Target, a DNA-binding MarR family transcriptional regulator from Paraburkholderia: MFDHCLYFNSSALSRLVEREWGAVYAGFGLTPPQGFVLRVVLATPGCLSSQVADLLGIARPTATRLLDNLSDKGLVERRQGETDGREWRVYATRAGKALERPINEASAQIAKNLRARVGPELFEAAVTSMHNVRKALG

Starting antibody Fv, numbered sequentially along each chain: VH: QVQLQHSGGGLEQPGGSLRISCAASGFTKGFQLMSWVRQAPGKGLQWVSTIFLNVRFIHYADSVRGRFTVSRDTSKNMVYLQMNSLRVEDTALYYCVKIEREDDFWGQGTLVTVSS VL: DIQMTQSPATLSVSPGETVTLSCRASQSVEDDLAWYRHKAGQAPMILVSGASRRLSGAPARFSGSGYGTEFTLTITSLQSEDFAVYYCLQFGHLPETFGQGTKVEVK

Predicted starting complex, target first:
């Protein structure tokens, strides 16, 4: 009924994709947003919460809450900046570091499976189109 | 306080099987990451397996892959190491290790002896 | 697997001395390196993580440094409990690997 509506299709697709990623990240005791924040911290040690928010396209209060959740789980920690004592830089703990390879491998496998199910050409076109629309709307 | 209670262990013949276990108590909030580490007589420490208690990801050292299996009882916070096809070189003191943030907590170890 | 090489293998010293132990990785582990003290009859004790960050349970006389492939642990004013075997552990790559150990013994 709403097959031509951008809002309907993007929302419906988001729920389907979240189901797939949700199942994988639940195996690590994480939600997909928590998992992606952890991956940003692992790739960019010493990042600020504002940089996490920018990279993931989320609100700064949301990034702070996700980092707090990861800190409560013992996967990240904040350290006071040496140059500016009001800066708090985020680092992965040893426990968080131990998750890096498993999480990256699991995420790659889900993407590979989804690409095969959808078909490589349609998958790539859809990702590119969604990225371009997101950039145009921002 | 974090407490790691070892059980099991003992003497077994080559080719035999043995199960050892580790119970964890007193943990604060945190992710449930554990490892098995062993030390053969007169040798250094060797990492055997890394375990995420609430997930199916378990990594094994090549020397034990296919012979050792980790399992858990989530209701009791128990981790088990099932050792099959035992070899003399598996003789060691086996520690379970709980990893929290940058710190870790070690049990006192369980001795496993494999000899004819 | 990342090979960790410790030196010296054995160090004979007197109480109160300052010693430096070395650990070399076969490829970069950045600062993902820990140091342990292992006294006979006891479980290993972590002293330093992140190459240089002393853990709250470790005495102030322990300090670590290094990055990449070369790491050191310095023990100032050795105490009686410091005569033990010391291990480095890299946790930057799976599987995590220990060095072979450095034995610190009384002269």
């Amino acid at each position: 009924m709403f097959d031509h509506c951008l809002y309907f299709n993007s929302s419906a697709l988001s729920r389907l994709v979240e189901r797939e990623w949700g199942a994988v990240y639940a195996g690590f005791g994480l939600t997909p947003p928590q998992g992606f924040v952890l991956r940003v911290v692992l790739a960019t040690p010493g990042c600020l919460s504002s940089q996490v928010a920018d990279l993931l396209g989320i609100a700064r209060p949301t990034a702070t809450r996700l980092l707090d959740n990861l800190s409560d789980k013992g996967l990240v920690e904040r350290r006071q900046g040496e140059t500016d004592g009001r800066e708090w830089r985020v680092y992965a703990t040893r426990a968080g570091k131990a998750l890096e390879r498993p999480i990256n491998e699991a995420s790659a496998q889900i993407a590979k499976n989804l690409r095969a199910r959808v078909g490589p050409e349609l998958f790539e076109a859809a990702v590119t189109s969604m990225h371009n629309v997101r950039k145009a709307l921002g | 306080q974090v407490q790691l209670q070892h059980s099991g262990g003992g003497l077994e013949q080559p080719g035999g099987s043995l199960r050892i276990s580790c119970a964890a108590s007193g943990f604060t909030k945190g992710f449930q990451l554990m490892s098995w580490v062993r030390q053969a007589p007169g040798k250094g420490l060797q990492w055997v397996s890394t375990i995420f208690l609430n997930v199916r990801f378990i990594h094994y050292a090549d020397s034990v892959r296919g012979r050792f299996t980790v399992s858990r009882d989530t209701s009791k916070n128990m981790v088990y190491l099932q050792m099959n096809s035992l070899r003399v070189e598996d003789t060691a003191l086996y520690y379970c290790v709980k990893i929290e943030r940058e710190d870790d907590f070690w049990g006192q170890g369980t001795l496993v002896t494999v000899s004819s | 697997d990342i090979q960790m090489t410790q030196s010296p293998a054995t160090l004979s010293v007197s109480p109160g001395e300052t010693v430096t132990l070395s650990c070399r990785a076969s490829q970069s582990v950045e600062d993902d390196l820990a140091w342990y003290r292992h006294k006979a009859g006891q479980a290993p004790m972590i002293l330093v993580s992140g190459a240089s960050r002393r853990l709250s349970g470790a005495p102030a006389r322990f300090s670590g440094s290094g990055y990449g492939t070369e790491f050191t642990l310095t023990i100032t004013s050795l105490q009686s409990e410091d005569f033990a075997v010391y291990y480095c552990l890299q946790f930057g790559h799976l599987p995590e690997t220990f060095g072979q150990g450095t034995k610190v013994e009384v002269k």

All structures and binding outcomes here are computational predictions, not experimental measurements.

## Design 1

Heavy L33->I / heavy F52->L / heavy R101->L / light L94->V is predicted to bind worse than the parent, meaning the best design so far, here the starting Fv. In the parent, heavy L33 and F52 cover target A95, A98 and L99, heavy R101 hydrogen-bonds to the target S71 backbone, and light L94 meets target R101. The variant cannot be placed reliably on the target, so its contacts cannot explain the loss.

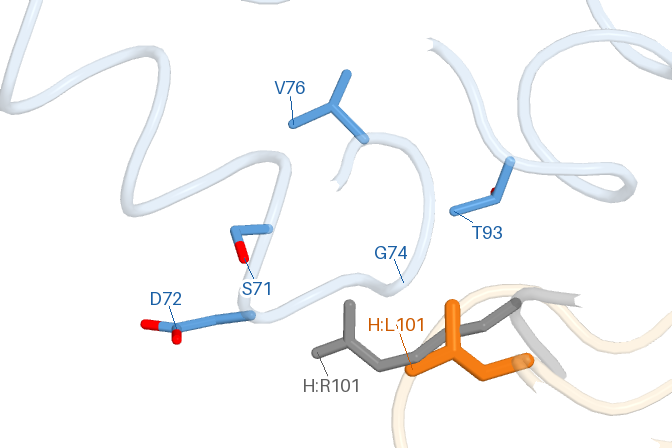
Heavy R101->L near target S71, G74 and T93, with the old side chain gray, the new one orange and target residues blue. Throughout, dashed lines are the polar contacts of just the one model drawn; the discussion ignores those that don't recur across predictions.

## Design 2

Light D32->E, in CDR-L1, is predicted to bind worse. The aspartate forms a salt bridge with target K97. Glutamate keeps the charge and adds a methylene, so charge alone appears insufficient here, although its own position is too uncertain to interpret.

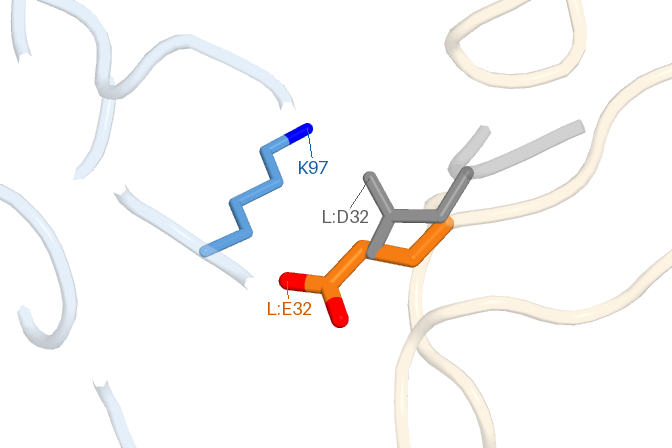
Light D32->E beside target K97.

## Design 3

With heavy G30->H / heavy L33->Y / heavy I99->Q / heavy E102->I, predicted binding is far worse. Heavy G30 has no steady contact in the parent, but heavy L33 lies against target A95 and A98, heavy I99 rests on target R94, and heavy E102 hydrogen-bonds to that arginine's backbone. Disturbing this compact patch may be costly, but no dependable complex emerges and no single replacement can be blamed.

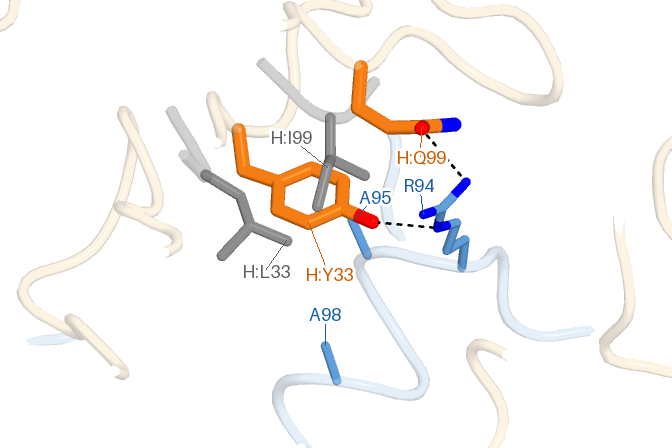
Heavy L33->Y / heavy I99->Q with target R94, A95 and A98.

## Design 4

Light D32->Y is predicted to bind better. Tyrosine gives up the salt bridge to target K97 but still lies against that residue. Lysine has a long hydrocarbon stem, and an aromatic ring plausibly covers it better than either acidic side chain does. This replacement is carried forward.

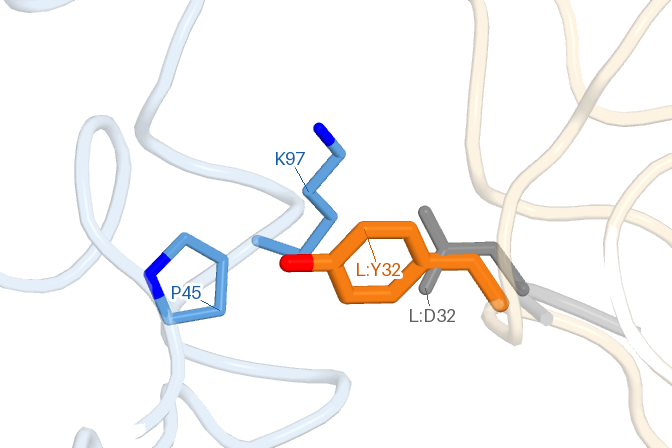
Light D32->Y with target P45 and K97.

## Design 5

Heavy L33->W, in CDR-H1, gives worse predicted binding. Leucine touches target A98 in this parent, while tryptophan also reaches target R94 and A95. However, contacts disappear between heavy E102 and target T93, light F91 and target K97, and light L94 and target R101. The bulky indole may gain its contacts by pushing neighbouring loops away.

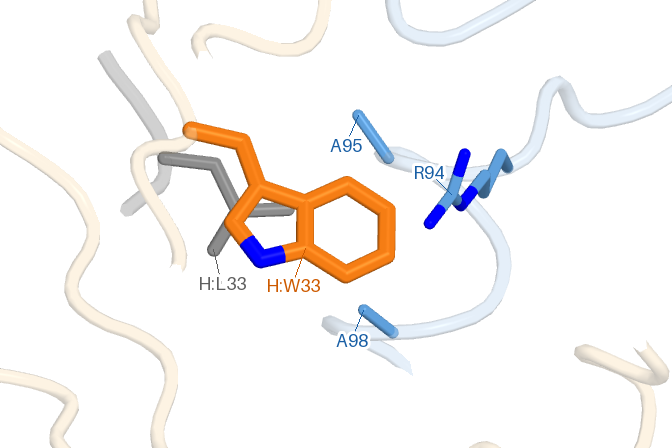
Heavy L33->W beside target R94, A95 and A98.

## Design 6

The combination heavy L33->I / heavy D104->F / light Y32->A / light L89->I is predicted to bind far worse. It removes the heavy D104 charge that pairs with target R94 and the light Y32 ring that covers target K97. It also reshapes heavy L33, next to target A98, and light L89, which grazes target R94. Losing the charge and the ring are plausible causes, but neither is isolated and the new arrangement is unresolved.

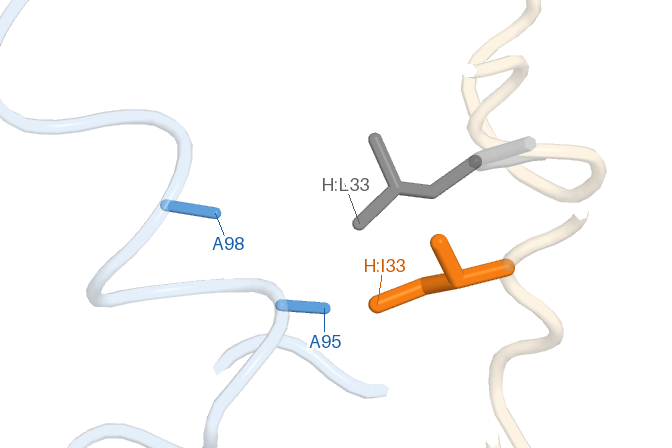
Heavy L33->I with target A95 and A98.

## Design 7

Light G92->E, in CDR-L3, leaves predicted binding about the same. Where glycine only brushes target K97, glutamate forms a salt bridge with it, but also approaches the negative target E100. Light R53 loses its salt bridge to target E77, and light L94 its contact with target R101. The gains and losses appear to cancel, and the parent stays.

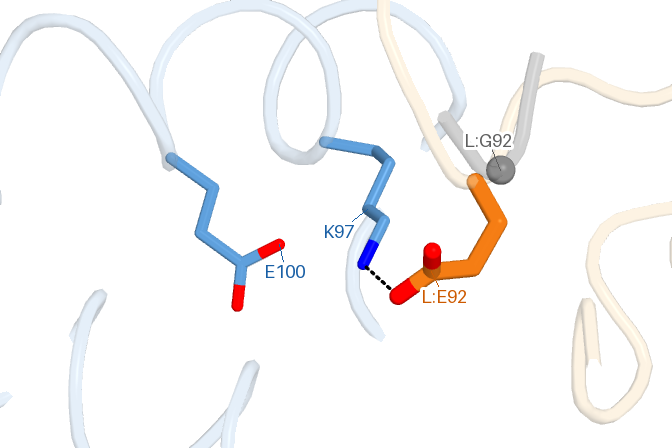
Light G92->E with target K97 and E100.

## Design 8

The Fv with light R53->T, in CDR-L2, is predicted to bind worse. The arginine pairs with target E77 and lies along target R79, both on a strand, whereas the short threonine holds no steady contact. Heavy F57 gains a contact with target F28, but the arginine's reach and salt bridge seem worth more, despite the nearby positive charge.

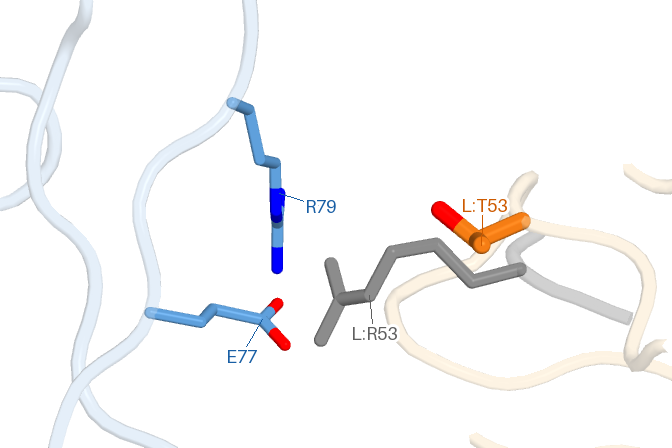
Light R53->T with target E77 and R79.

## Design 9

Heavy F57->Q / light L89->Y / light F91->L / light G92->F is predicted to bind worse. Heavy 57 shifts from target P102 to F28, and heavy V55 leaves target G27. Light 91 keeps target R94 but loses target K97, which the new light F92 now covers, while light 89 stays at the fringe of target R94. The added rings may not make up for those removed, though the effects cannot be separated.

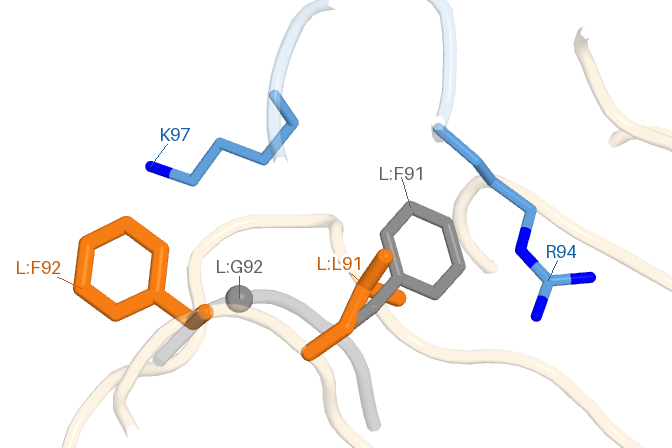
Light F91->L / light G92->F beside target R94 and K97.

## Design 10

With light L94->E, in CDR-L3, the Fv is predicted to bind better. Leucine simply rests against target R101, a helix residue. Glutamate keeps that contact and adds a salt bridge, the likely source of the gain. Elsewhere, heavy F57 picks up target F28 and heavy V55 loses target G27. Light E94 joins light Y32 in the parent.

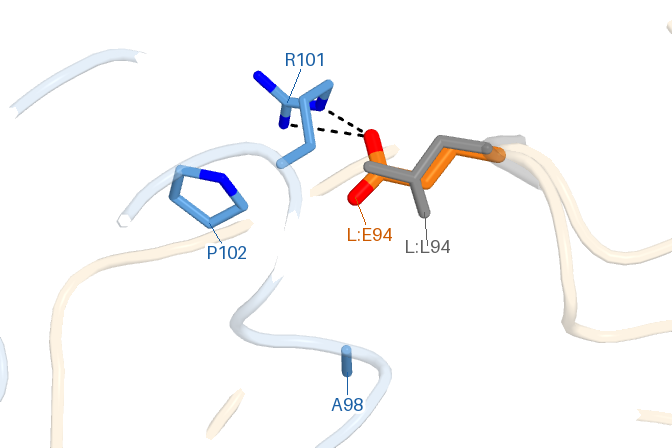
Light L94->E with target A98, R101 and P102.

## Design 11

For heavy F31->M / heavy D104->N / light Y32->F / light E94->D, the prediction is far worse binding. At heavy 31, methionine keeps target K73 and L75 but loses target F28, G29 and L99. Heavy 104 trades its salt bridge with target R94 for a hydrogen bond, and heavy L33 loses target A98. The light replacements preserve their contacts with target K97 and R101.

Reduced hydrophobic cover and the missing charge are both plausible causes. Gains elsewhere, including a salt bridge from light E96 to target R94, do not compensate.

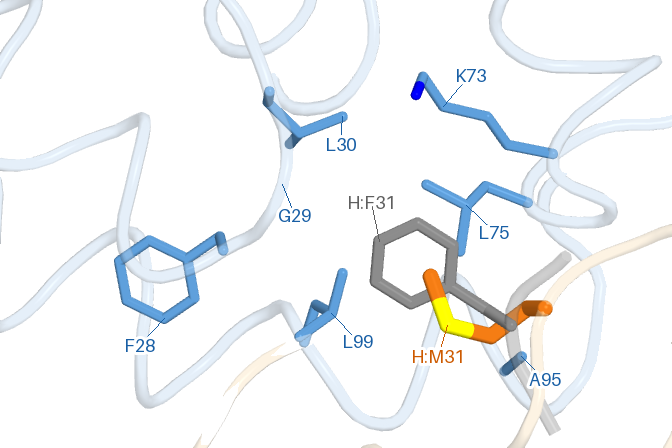
Heavy F31->M among target F28, G29, K73, L75 and L99.

## Design 12

Heavy R101->K, in CDR-H3, is predicted to bind worse. Arginine hydrogen-bonds to the target S71 backbone and lies over target G74. Lysine sits against target T93 instead, and light E96 gains a salt bridge to target R94. Keeping the positive charge evidently does not keep the same interactions, and lysine may fit its new location poorly.

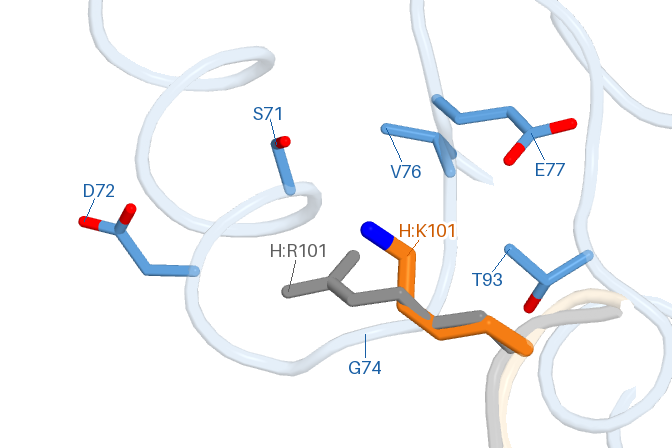
Heavy R101->K near target S71, G74 and T93.

## Design 13

Predicted binding is essentially unchanged by heavy I58->Y, in CDR-H2. Either side chain only skims target R101, which suggests a peripheral position. Heavy F52 gains a contact with target A95 to no clear benefit, and the replacement is not kept.

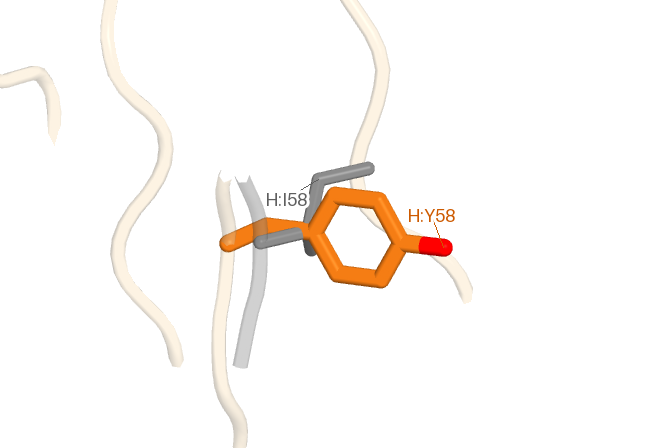
Heavy I58->Y, with no target residue near enough to be drawn.

## Design 14

Heavy F31->I / heavy L33->F / heavy F52->L / light D31->P is predicted to bind better. Heavy I31 keeps the hydrophobic target residues F28, L75 and L99 while releasing target G29 and K73. Heavy F33 adds target R94 to leucine's contacts with target A95 and A98. Heavy 52, previously against target A98 and L99, now makes only glancing contact. Light P31 meets target Y91, where aspartate had no steady partner.

Elsewhere, heavy F57 exchanges target F28 for R101, light Y32 reaches target A92, heavy R101 hydrogen-bonds to the target D72 backbone, and light R53 no longer crowds the like charge of target R79. Smaller residues at heavy 31 and 52 may make room for a ring at heavy 33, but no replacement can take the credit alone. All four are carried forward.

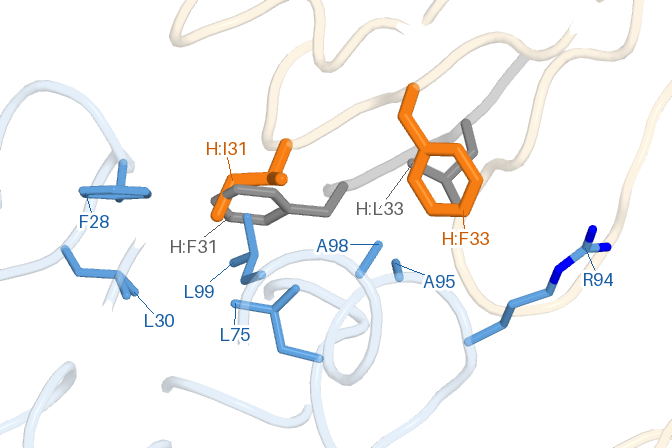
Heavy F31->I / heavy L33->F with target F28, L75, R94, A95, A98 and L99.

## Design 15

Heavy E102->H, in CDR-H3, is predicted to bind about as well as the parent. Histidine replaces a like-charge approach to target E77 with a hydrogen bond and stays against target T93, while heavy R101 gains backbone bonds to target S71 and A95. However, glutamate's bond to the target R94 backbone is lost, as is the heavy F33 contact with that arginine. The trade appears even, and glutamate stays.

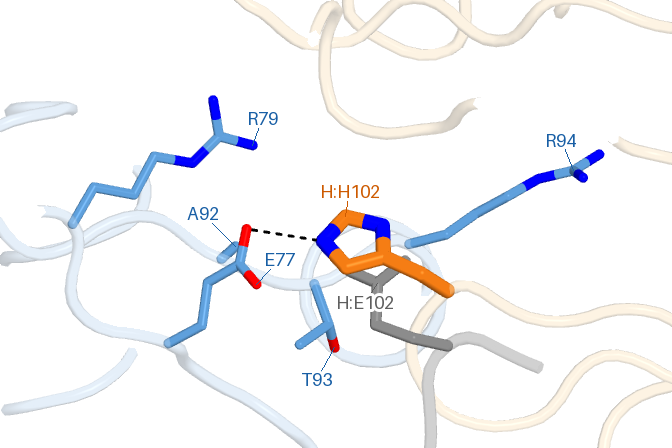
Heavy E102->H near target E77, T93 and R94.

## Design 16

Heavy R101->G makes little difference to predicted binding. The arginine's contacts with target D72 and G74 give way to a hydrogen bond between the glycine backbone and that of target A95, and light E30 meets target P45. This parent therefore seems not to need the charge. Glycine's flexibility may allow an adjustment that lysine did not in the earlier parent. The replacement is not kept.

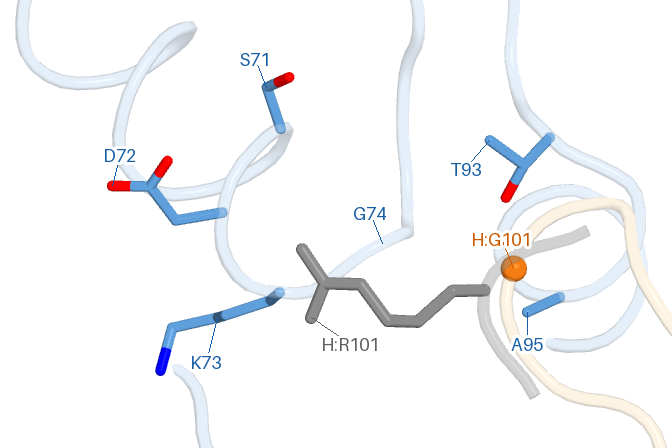
Heavy R101->G near target D72, G74 and A95.

## Design 17

With heavy F57->Y, in CDR-H2, predicted binding stays level. Both rings lie against target R101 and P102, and the added hydroxyl finds no evident partner. Heavy F33 and light E96 lose their contacts with target R94 without a clear penalty. The parent is retained.

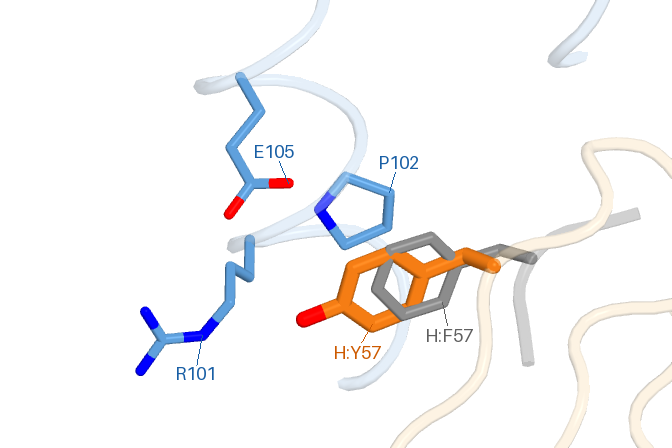
Heavy F57->Y with target R101, P102 and E105.

## What the predictions favor

Design 14 is the best overall and is predicted to bind far better than the starting Fv, with a confidently modelled interface. It carries heavy F31->I / heavy L33->F / heavy F52->L / light D31->P / light D32->Y / light L94->E.

Its sequence: VH: QVQLQHSGGGLEQPGGSLRISCAASGFTKGIQFMSWVRQAPGKGLQWVSTILLNVRFIHYADSVRGRFTVSRDTSKNMVYLQMNSLRVEDTALYYCVKIEREDDFWGQGTLVTVSS VL: DIQMTQSPATLSVSPGETVTLSCRASQSVEPYLAWYRHKAGQAPMILVSGASRRLSGAPARFSGSGYGTEFTLTITSLQSEDFAVYYCLQFGHEPETFGQGTKVEVK

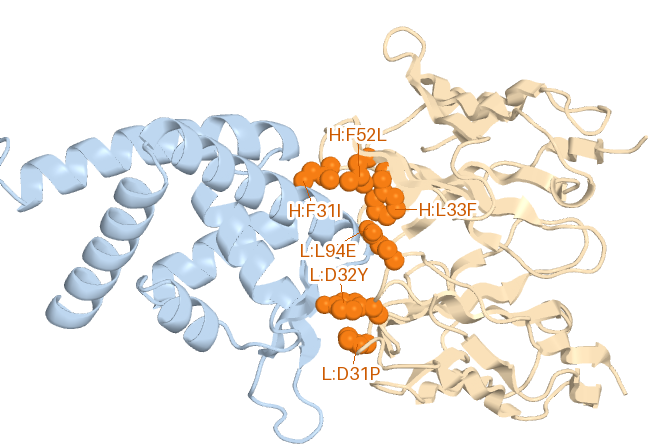
The whole final complex, with the target pale blue, the binder pale orange and side chains that differ from the start as orange spheres.

The predictions favor enclosing target R94 with both charge and nonpolar surface: acids at heavy 104 and light 96, a hydrogen bond from light Y36, and cover from heavy F33, heavy I99 and light F91. The patch of target F28, L75 and L99 suits a hydrophobic residue at heavy 31, flanked by heavy V55, while target R101 and P102 accept phenylalanine or tyrosine at heavy 57.

The clearest evidence from single replacements favors tyrosine at light 32 against target K97, glutamate at light 94 against target R101, and arginine at light 53 against target E77. The changes to avoid, by these predictions, are an acid at light 32, tryptophan at heavy 33, lysine at heavy 101 and a short side chain such as threonine at light 53. Removing the charge at heavy 104 also looks risky, though it occurs only alongside other replacements.